The target is RNA polymerase factor sigma C from Bacillaceae, possibly just one domain of it.

Target sequence: MEERVKAALEEPLDVIDHKERHLENVMNQYGNSIVKLAYSYVKDFNKAEDISQEVFITYFNNLDSFRGESSVKTYLYRITINKCKDYLKSWNFRKVKISEMFGMMIADHTSTPEQTVIEKEHNIDLAEYVLALPLKYREVVFLFYYEELSLKEISSFLHTNLSTVKTRLTRGKELLRVHYTDGGRGND

Starting minibinder sequence: DDDDDDDEEALAFFAAVDWEDPELRNRDAGLIALRYYIEMGLESGSPEVRALAEEHLRRFEELEASQ

Modelled complex:
Amino acid sequence: MEERVKAALEEPLDVIDHKERHLENVMNQYGNSIVKLAYSYVKDFNKAEDISQEVFITYFNNLDSFRGESSVKTYLYRITINKCKDYLKSWNFRKVKISEMFGMMIADHTSTPEQTVIEKEHNIDLAEYVLALPLKYREVVFLFYYEELSLKEISSFLHTNLSTVKTRLTRGKELLRVHYTDGGRGND
Amino acid sequence: DDDDDDDEEALAFFAAVDWEDPELRNRDAGLIALRYYIEMGLESGSPEVRALAEEHLRRFEELEASQ
Repeated sequence: MEERVKAALEEPLDVIDHKERHLENVMNQYGNSIVKLAYSYVKDFNKAEDISQEVFITYFNNLDSFRGESSVKTYLYRITINKCKDYLKSWNFRKVKISEMFGMMIADHTSTPEQTVIEKEHNIDLAEYVLALPLKYREVVFLFYYEELSLKEISSFLHTNLSTVKTRLTRGKELLRVHYTDGGRGND
Repeated sequence: DDDDDDDEEALAFFAAVDWEDPELRNRDAGLIALRYYIEMGLESGSPEVRALAEEHLRRFEELEASQ
């Protein structure tokens, strides 16, 4: 019976409750942002939601290892990016058809209500052109343009030197400018 | 390592292109992506990736000429 008394002292219940409340607050604050970031990588809402769940599970399991050297947002974004890149290397991504990848950009059964209503409207917006970019341009353009990170922050997030980030951003923006103007044949 | 990731991304993209899809030519963003992956694949150090990029370039040029 001595071993049960010792085991009961190993982990106080109030510590567990504190971690769970913290996780709930973090999920409420960052959940939508994490799903959007994951979608910009994988272009599939169902998979992006699955990755988001994995991100928060990973975060919770590693709370004791988190040293606070970065913000919670930065740490969550790094977990998200790493899981997305691992998925993109997986066998399943290689099977995605171009029509599914670029035509609807969003999984048909998990579209937001606003996306469903917008389907009746013809215009394909700038976000679709960004999603068409190869990953190395896409991630920099998304982090800079949609997440409003500085070039130095992007450099840190991606472990990519600042000059490469600048070149990729410049190239990605040039590609978008040319094709968005050309594709928007609203002839003037 | 980054070059290997680029090659894997290009291989996955080329495997996903469905040239028999009647909607393919109607998706400007998809055709833009085709141009970029072909360009990236032609610069690859991998003979497999370069060969796929050359094949897709031929098919893309045929698609444009048919319009």

All structures and binding outcomes here were computed, not measured.

The first round combined A16W and Y36V, which were predicted to impair binding. Binder Ala16, in helix 1, had rested on target Val96 and shared a backbone hydrogen bond with Ile98. Binder Tyr36, in helix 3, had lain against the target's Leu133, Pro134, Leu175 and His179. The variant could not be placed reliably. Tryptophan may have crowded a tight spot, or valine may have been too short to cover that patch.

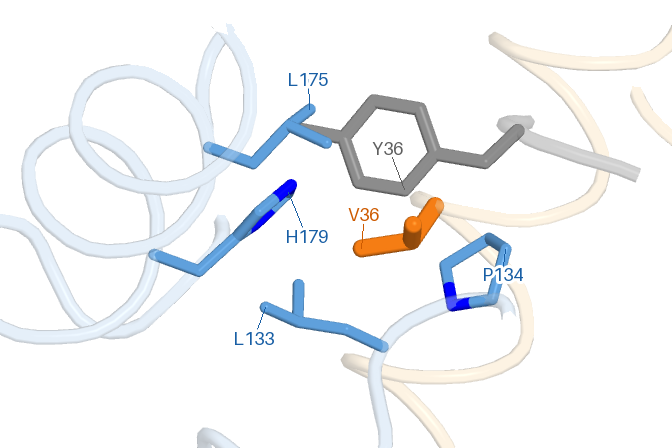
Y36V by target Leu133, Pro134, Leu175 and His179, with the old side chain gray, the new one orange and the target blue. Dashes in these pictures mark polar contacts in a single prediction; a bond that most other predictions lack is treated as absent in the text.

According to the prediction, A16Q with M40W made the binder worse at holding the target. Binder Met40, in helix 3, had only grazed target Pro134. No dependable pose emerged. Glutamine again added bulk beside the backbone hydrogen bond at position 16, though the large ring at 40 could equally have been responsible.

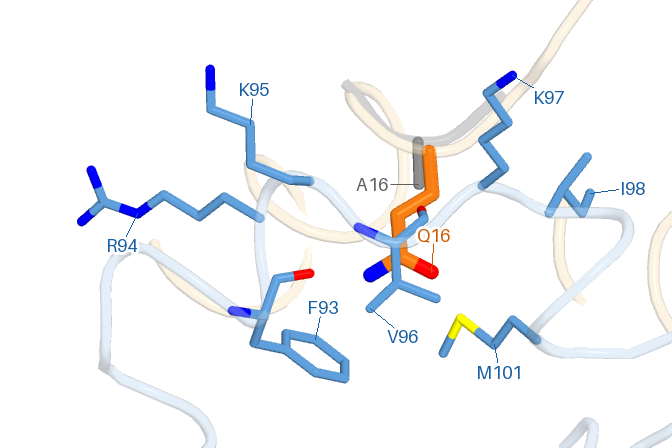
A16Q, overlaid on the earlier pose, near target Val96, Ile98 and Met101.

For D6Q with I32S, computed binding was lower. The swaps removed the charge that binder Asp6, in helix 1, had paired with target Lys136, and the hydrophobic side chain that binder Ile32, in helix 3, had set against target Tyr129. Either loss might explain why the binding mode became uncertain.

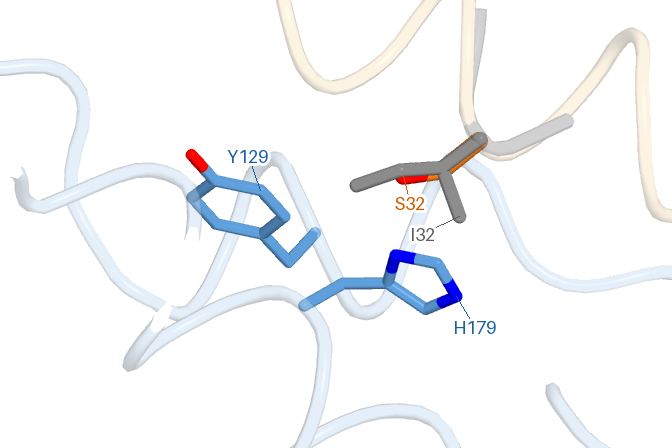
I32S, overlaid on the earlier pose, with target Tyr129 and His179.

The D18V and Y37G variant was expected to bind more weakly than the current lead, still the starting design. The binder's loop residue Asp18 had brushed target Lys97 and Ile98, while its Tyr37 had leaned on target Pro134. No trustworthy pose was found. Glycine removes the ring and tends to loosen a helix, but its effect could not be separated from that of the lost acid.

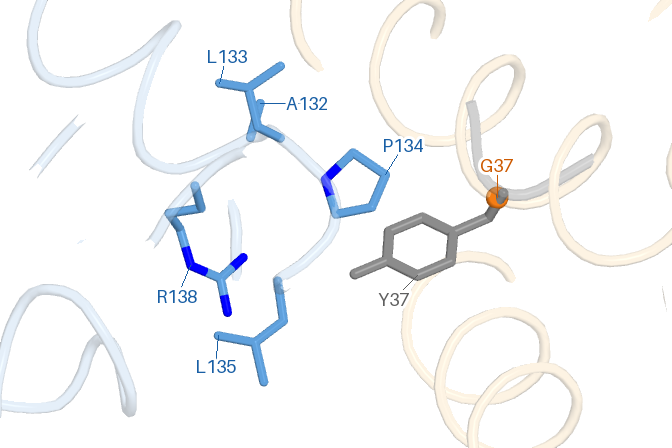
Y37G, overlaid on the earlier pose, near target Leu133, Pro134 and Leu135.

The next pair, V17S and D18S, weakened predicted affinity. These binder loop residues had made only glancing contacts, Val17 with target Ile98 and Asp18 with Lys97 and Ile98. Such light contacts did not readily explain why the variant lacked a convincing pose.

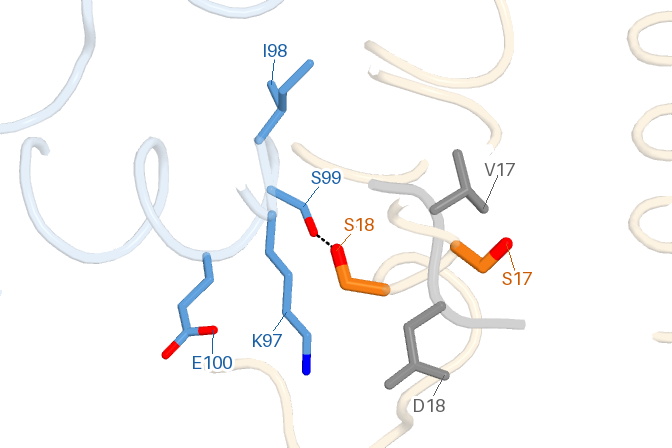
V17S and D18S beside target Lys97, Ile98, Ser99 and Glu100.

When the binder took on E9A and M40F, its modelled engagement with the target was impaired. Binder Glu9, in helix 1, had rested against target Leu135 and hydrogen-bonded to its backbone, a bond alanine's side chain cannot make. Position 40 again received an aromatic ring, so crowding was also possible. The variant's placement remained unresolved.

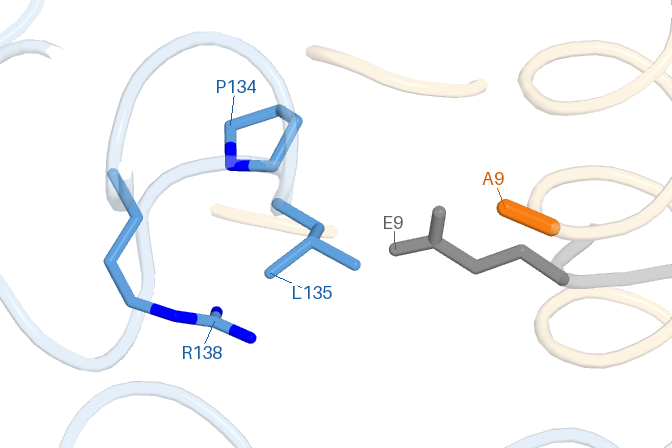
E9A near target Pro134, Leu135 and Arg138.

According to the prediction, G30P with E39Q made the binder better at holding the target. Early in helix 3, binder Gly30 had hardly reached target Phe102. Proline pressed against both Ile98 and Phe102, and neighbouring binder Ala29 also met Phe102. Binder Glu39 had lacked a steady partner, and glutamine only skimmed target Arg171 and Leu175. Proline's rigid, nonpolar ring plausibly suited the hydrophobic surface, although it was not tested alone. Both swaps were carried forward.

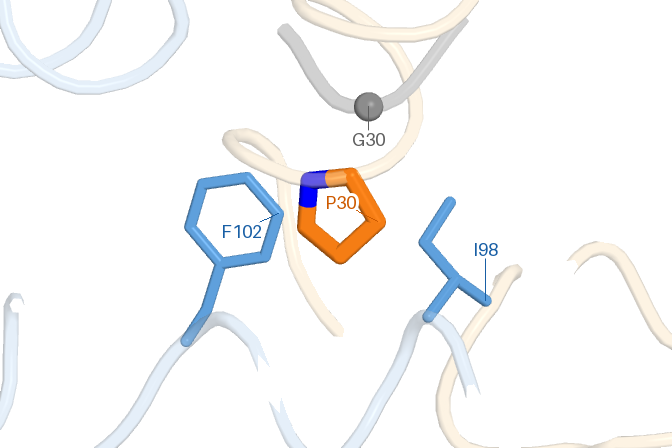
G30P with target Ile98 and Phe102.

For E23Q with R35L, computed binding was much lower, and no reliable pose remained. Binder Glu23, in helix 2, had been at the fringe of target Ser99, while binder Arg35, in helix 3, had lain against target His179. Leucine may have lacked arginine's reach, but the two swaps could not be judged separately.

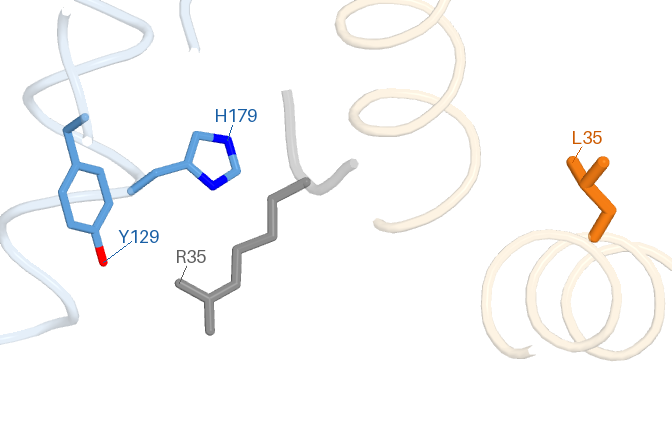
R35L, overlaid on the earlier pose, with target Tyr129 and His179.

The Y36F variant was expected to bind more strongly than the current lead. Phenylalanine kept tyrosine's contacts with target Ala132, Leu133, Pro134, Leu175 and His179, and added Tyr129. Elsewhere, binder Arg27 settled against target Gly103, binder Leu34 against target Ile98, and binder Gln39 against target Leu175. This lone swap removed only a hydroxyl, suggesting that the largely nonpolar site preferred a plain aromatic ring. The variant became the current lead.

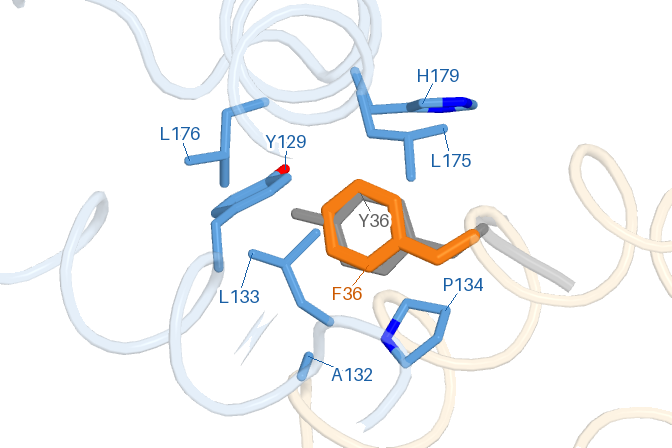
Y36F among target Tyr129, Ala132, Leu133, Pro134, Leu175, Leu176 and His179.

The following round paired Q39E with M40A and improved predicted affinity. The restored binder Glu39 kept glutamine's contact with target Leu175 and hydrogen bond to His179, and its charge added a salt bridge to Arg171. Binder Met40 had by then been resting on target Pro134 and Tyr137, which alanine only grazed. Binder Phe36 also reached target Leu176, binder Asp6 switched its salt bridge from target Lys136 to Arg168, and binder Glu9 lost its contact with target Pro134 and its bond to the Leu135 backbone. The charge, the extra room or both may have helped, and both swaps were kept.

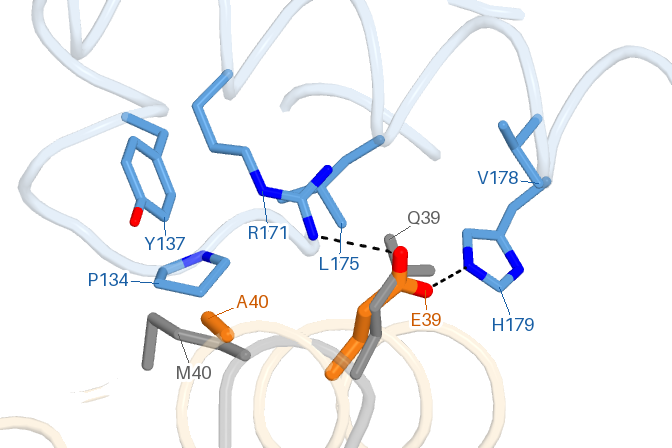
Q39E and M40A near target Pro134, Tyr137, Arg171, Leu175 and His179.

With F13H and E23D, the binder's modelled engagement was severely impaired, leaving no credible pose. Binder Phe13, in helix 1, had nestled against target Ile98 and Phe102, whereas binder Glu23 had scarcely met target Ser99. The more polar histidine probably fitted that oily surface poorly, though the shorter acid may have contributed.

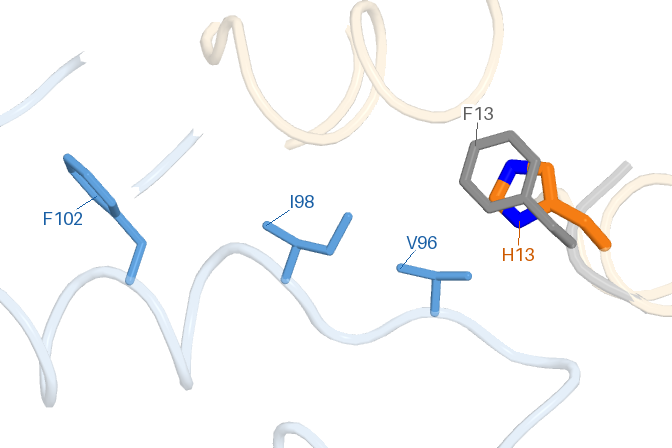
F13H with target Val96, Ile98 and Phe102.

According to the prediction, D18W with D21Q made the binder far worse at holding the target. In the current lead, binder Asp18 had formed a salt bridge with target Lys97, and binder Asp21 a hydrogen bond with target Ser99. The variant could not be positioned with confidence. Tryptophan cannot pair with lysine as an acid does, and the longer glutamine may have misplaced the hydrogen bond.

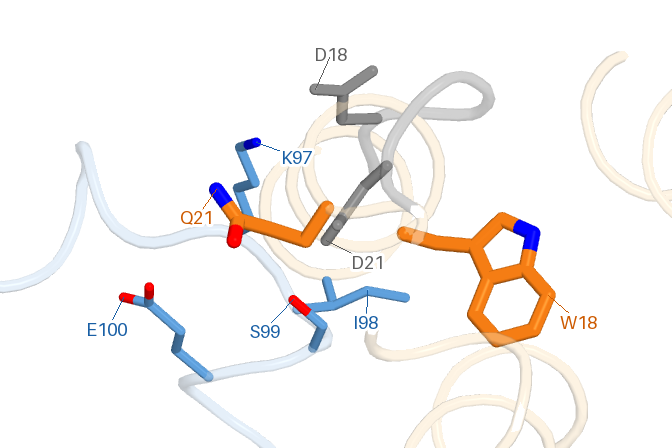
D18W and D21Q, overlaid on the earlier pose, beside target Lys97, Ile98, Ser99 and Glu100.

For L24D, computed binding was much lower. Binder Leu24, in helix 2, had sat against target Ile98, but aspartate found no steady partner and the pose moved. Binder Ala16 lost its backbone bond to target Ile98, binder Val17 its contact with the same residue, and binder Asp18 its contact with target Lys97. A charge in place of this hydrophobic side chain apparently unseated the surrounding region.

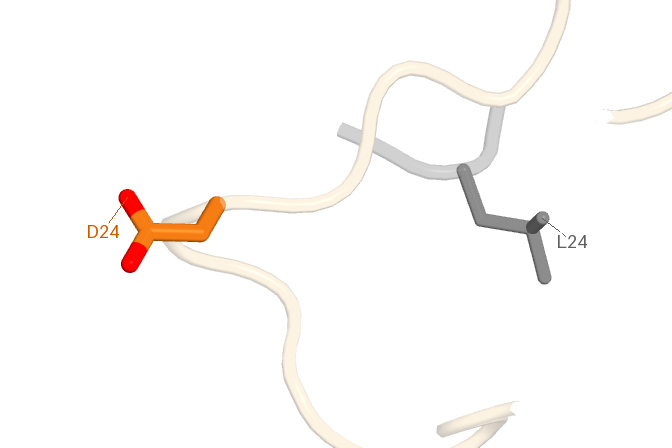
L24D, with the old binder overlaid on the new pose and no target residue close enough to draw.

The P30K and Y37H variant was expected to bind far more weakly than the current lead. Binder Pro30 had fitted against target Ile98, Ser99 and Phe102, while lysine merely brushed Gly103. Binder Tyr37 had spanned target Phe102, Leu133 and Pro134, of which histidine kept only Pro134. The binder shifted, losing the Ala16 backbone bond and the Asp18 salt bridge. New contacts from binder Asp3 to target Arg168 and binder Ala40 to target Tyr137 did not compensate. Both swaps gave up packing on target Phe102, a plausible cause.

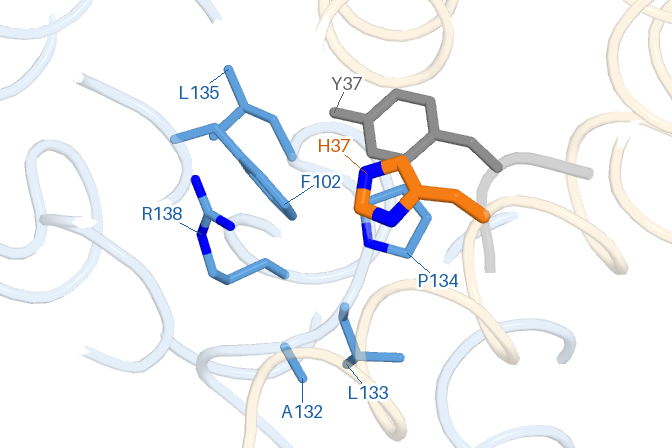
Y37H near target Phe102, Ala132, Leu133 and Pro134.

Combining R27L and I32F sharply weakened predicted affinity. The binder's loop residue Arg27 had hydrogen-bonded to the backbone of target Ser99, whereas leucine only skimmed Ser99 and Gly103. Binder Ile32 had touched target Ile124, Tyr129 and Ala132, but phenylalanine retained just Tyr129. The lost bond, a poorly fitting ring or both could have been responsible.

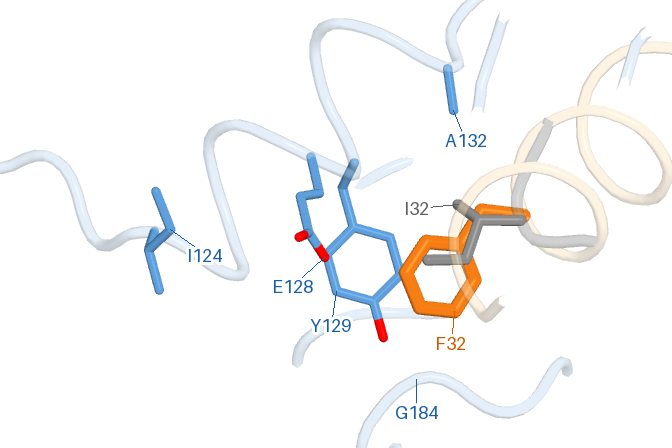
I32F near target Ile124, Tyr129 and Ala132.

The best design overall came from the Q39E and M40A round. It differed from the start by G30P, Y36F and M40A, with Glu39 back in place, and was predicted to bind far better, through a confidently modelled interface.

Final sequence: DDDDDDDEEALAFFAAVDWEDPELRNRDAPLIALRFYIEAGLESGSPEVRALAEEHLRRFEELEASQ

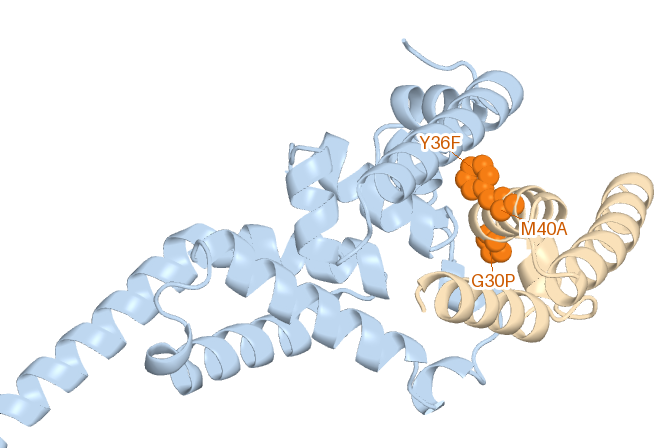
The final complex, with the target pale blue, the binder pale orange and the side chains that differ from the start as orange spheres.

The predictions favored covering two largely hydrophobic areas of the target. Around target Ile98 and Phe102, they favored nonpolar binder side chains: Phe13, Val17, Leu24 and a compact Pro30, with a small Ala16 at the backbone hydrogen bond. Across target Tyr129, Ala132, Leu133, Pro134 and Leu175, they favored a branched Ile32 and a hydroxyl-free Phe36, with binder Tyr37 bridging the two areas and a small Ala40 alongside. At the edges, the preferred design set the acids Asp6, Asp18, and Glu39 with Glu43 against target Arg168, Lys97 and Arg171 respectively, while binder Asp21 and Arg27 hydrogen-bonded to target Ser99.

The clearest thing to avoid was a charge at binder position 24. The predictions also disfavored bulk at 16 or 40, polar replacements at 13, 30 or 32, a ring at 32, smaller residues at 36 or 37, and loss of the loop's polar contacts, though that evidence came only from paired swaps.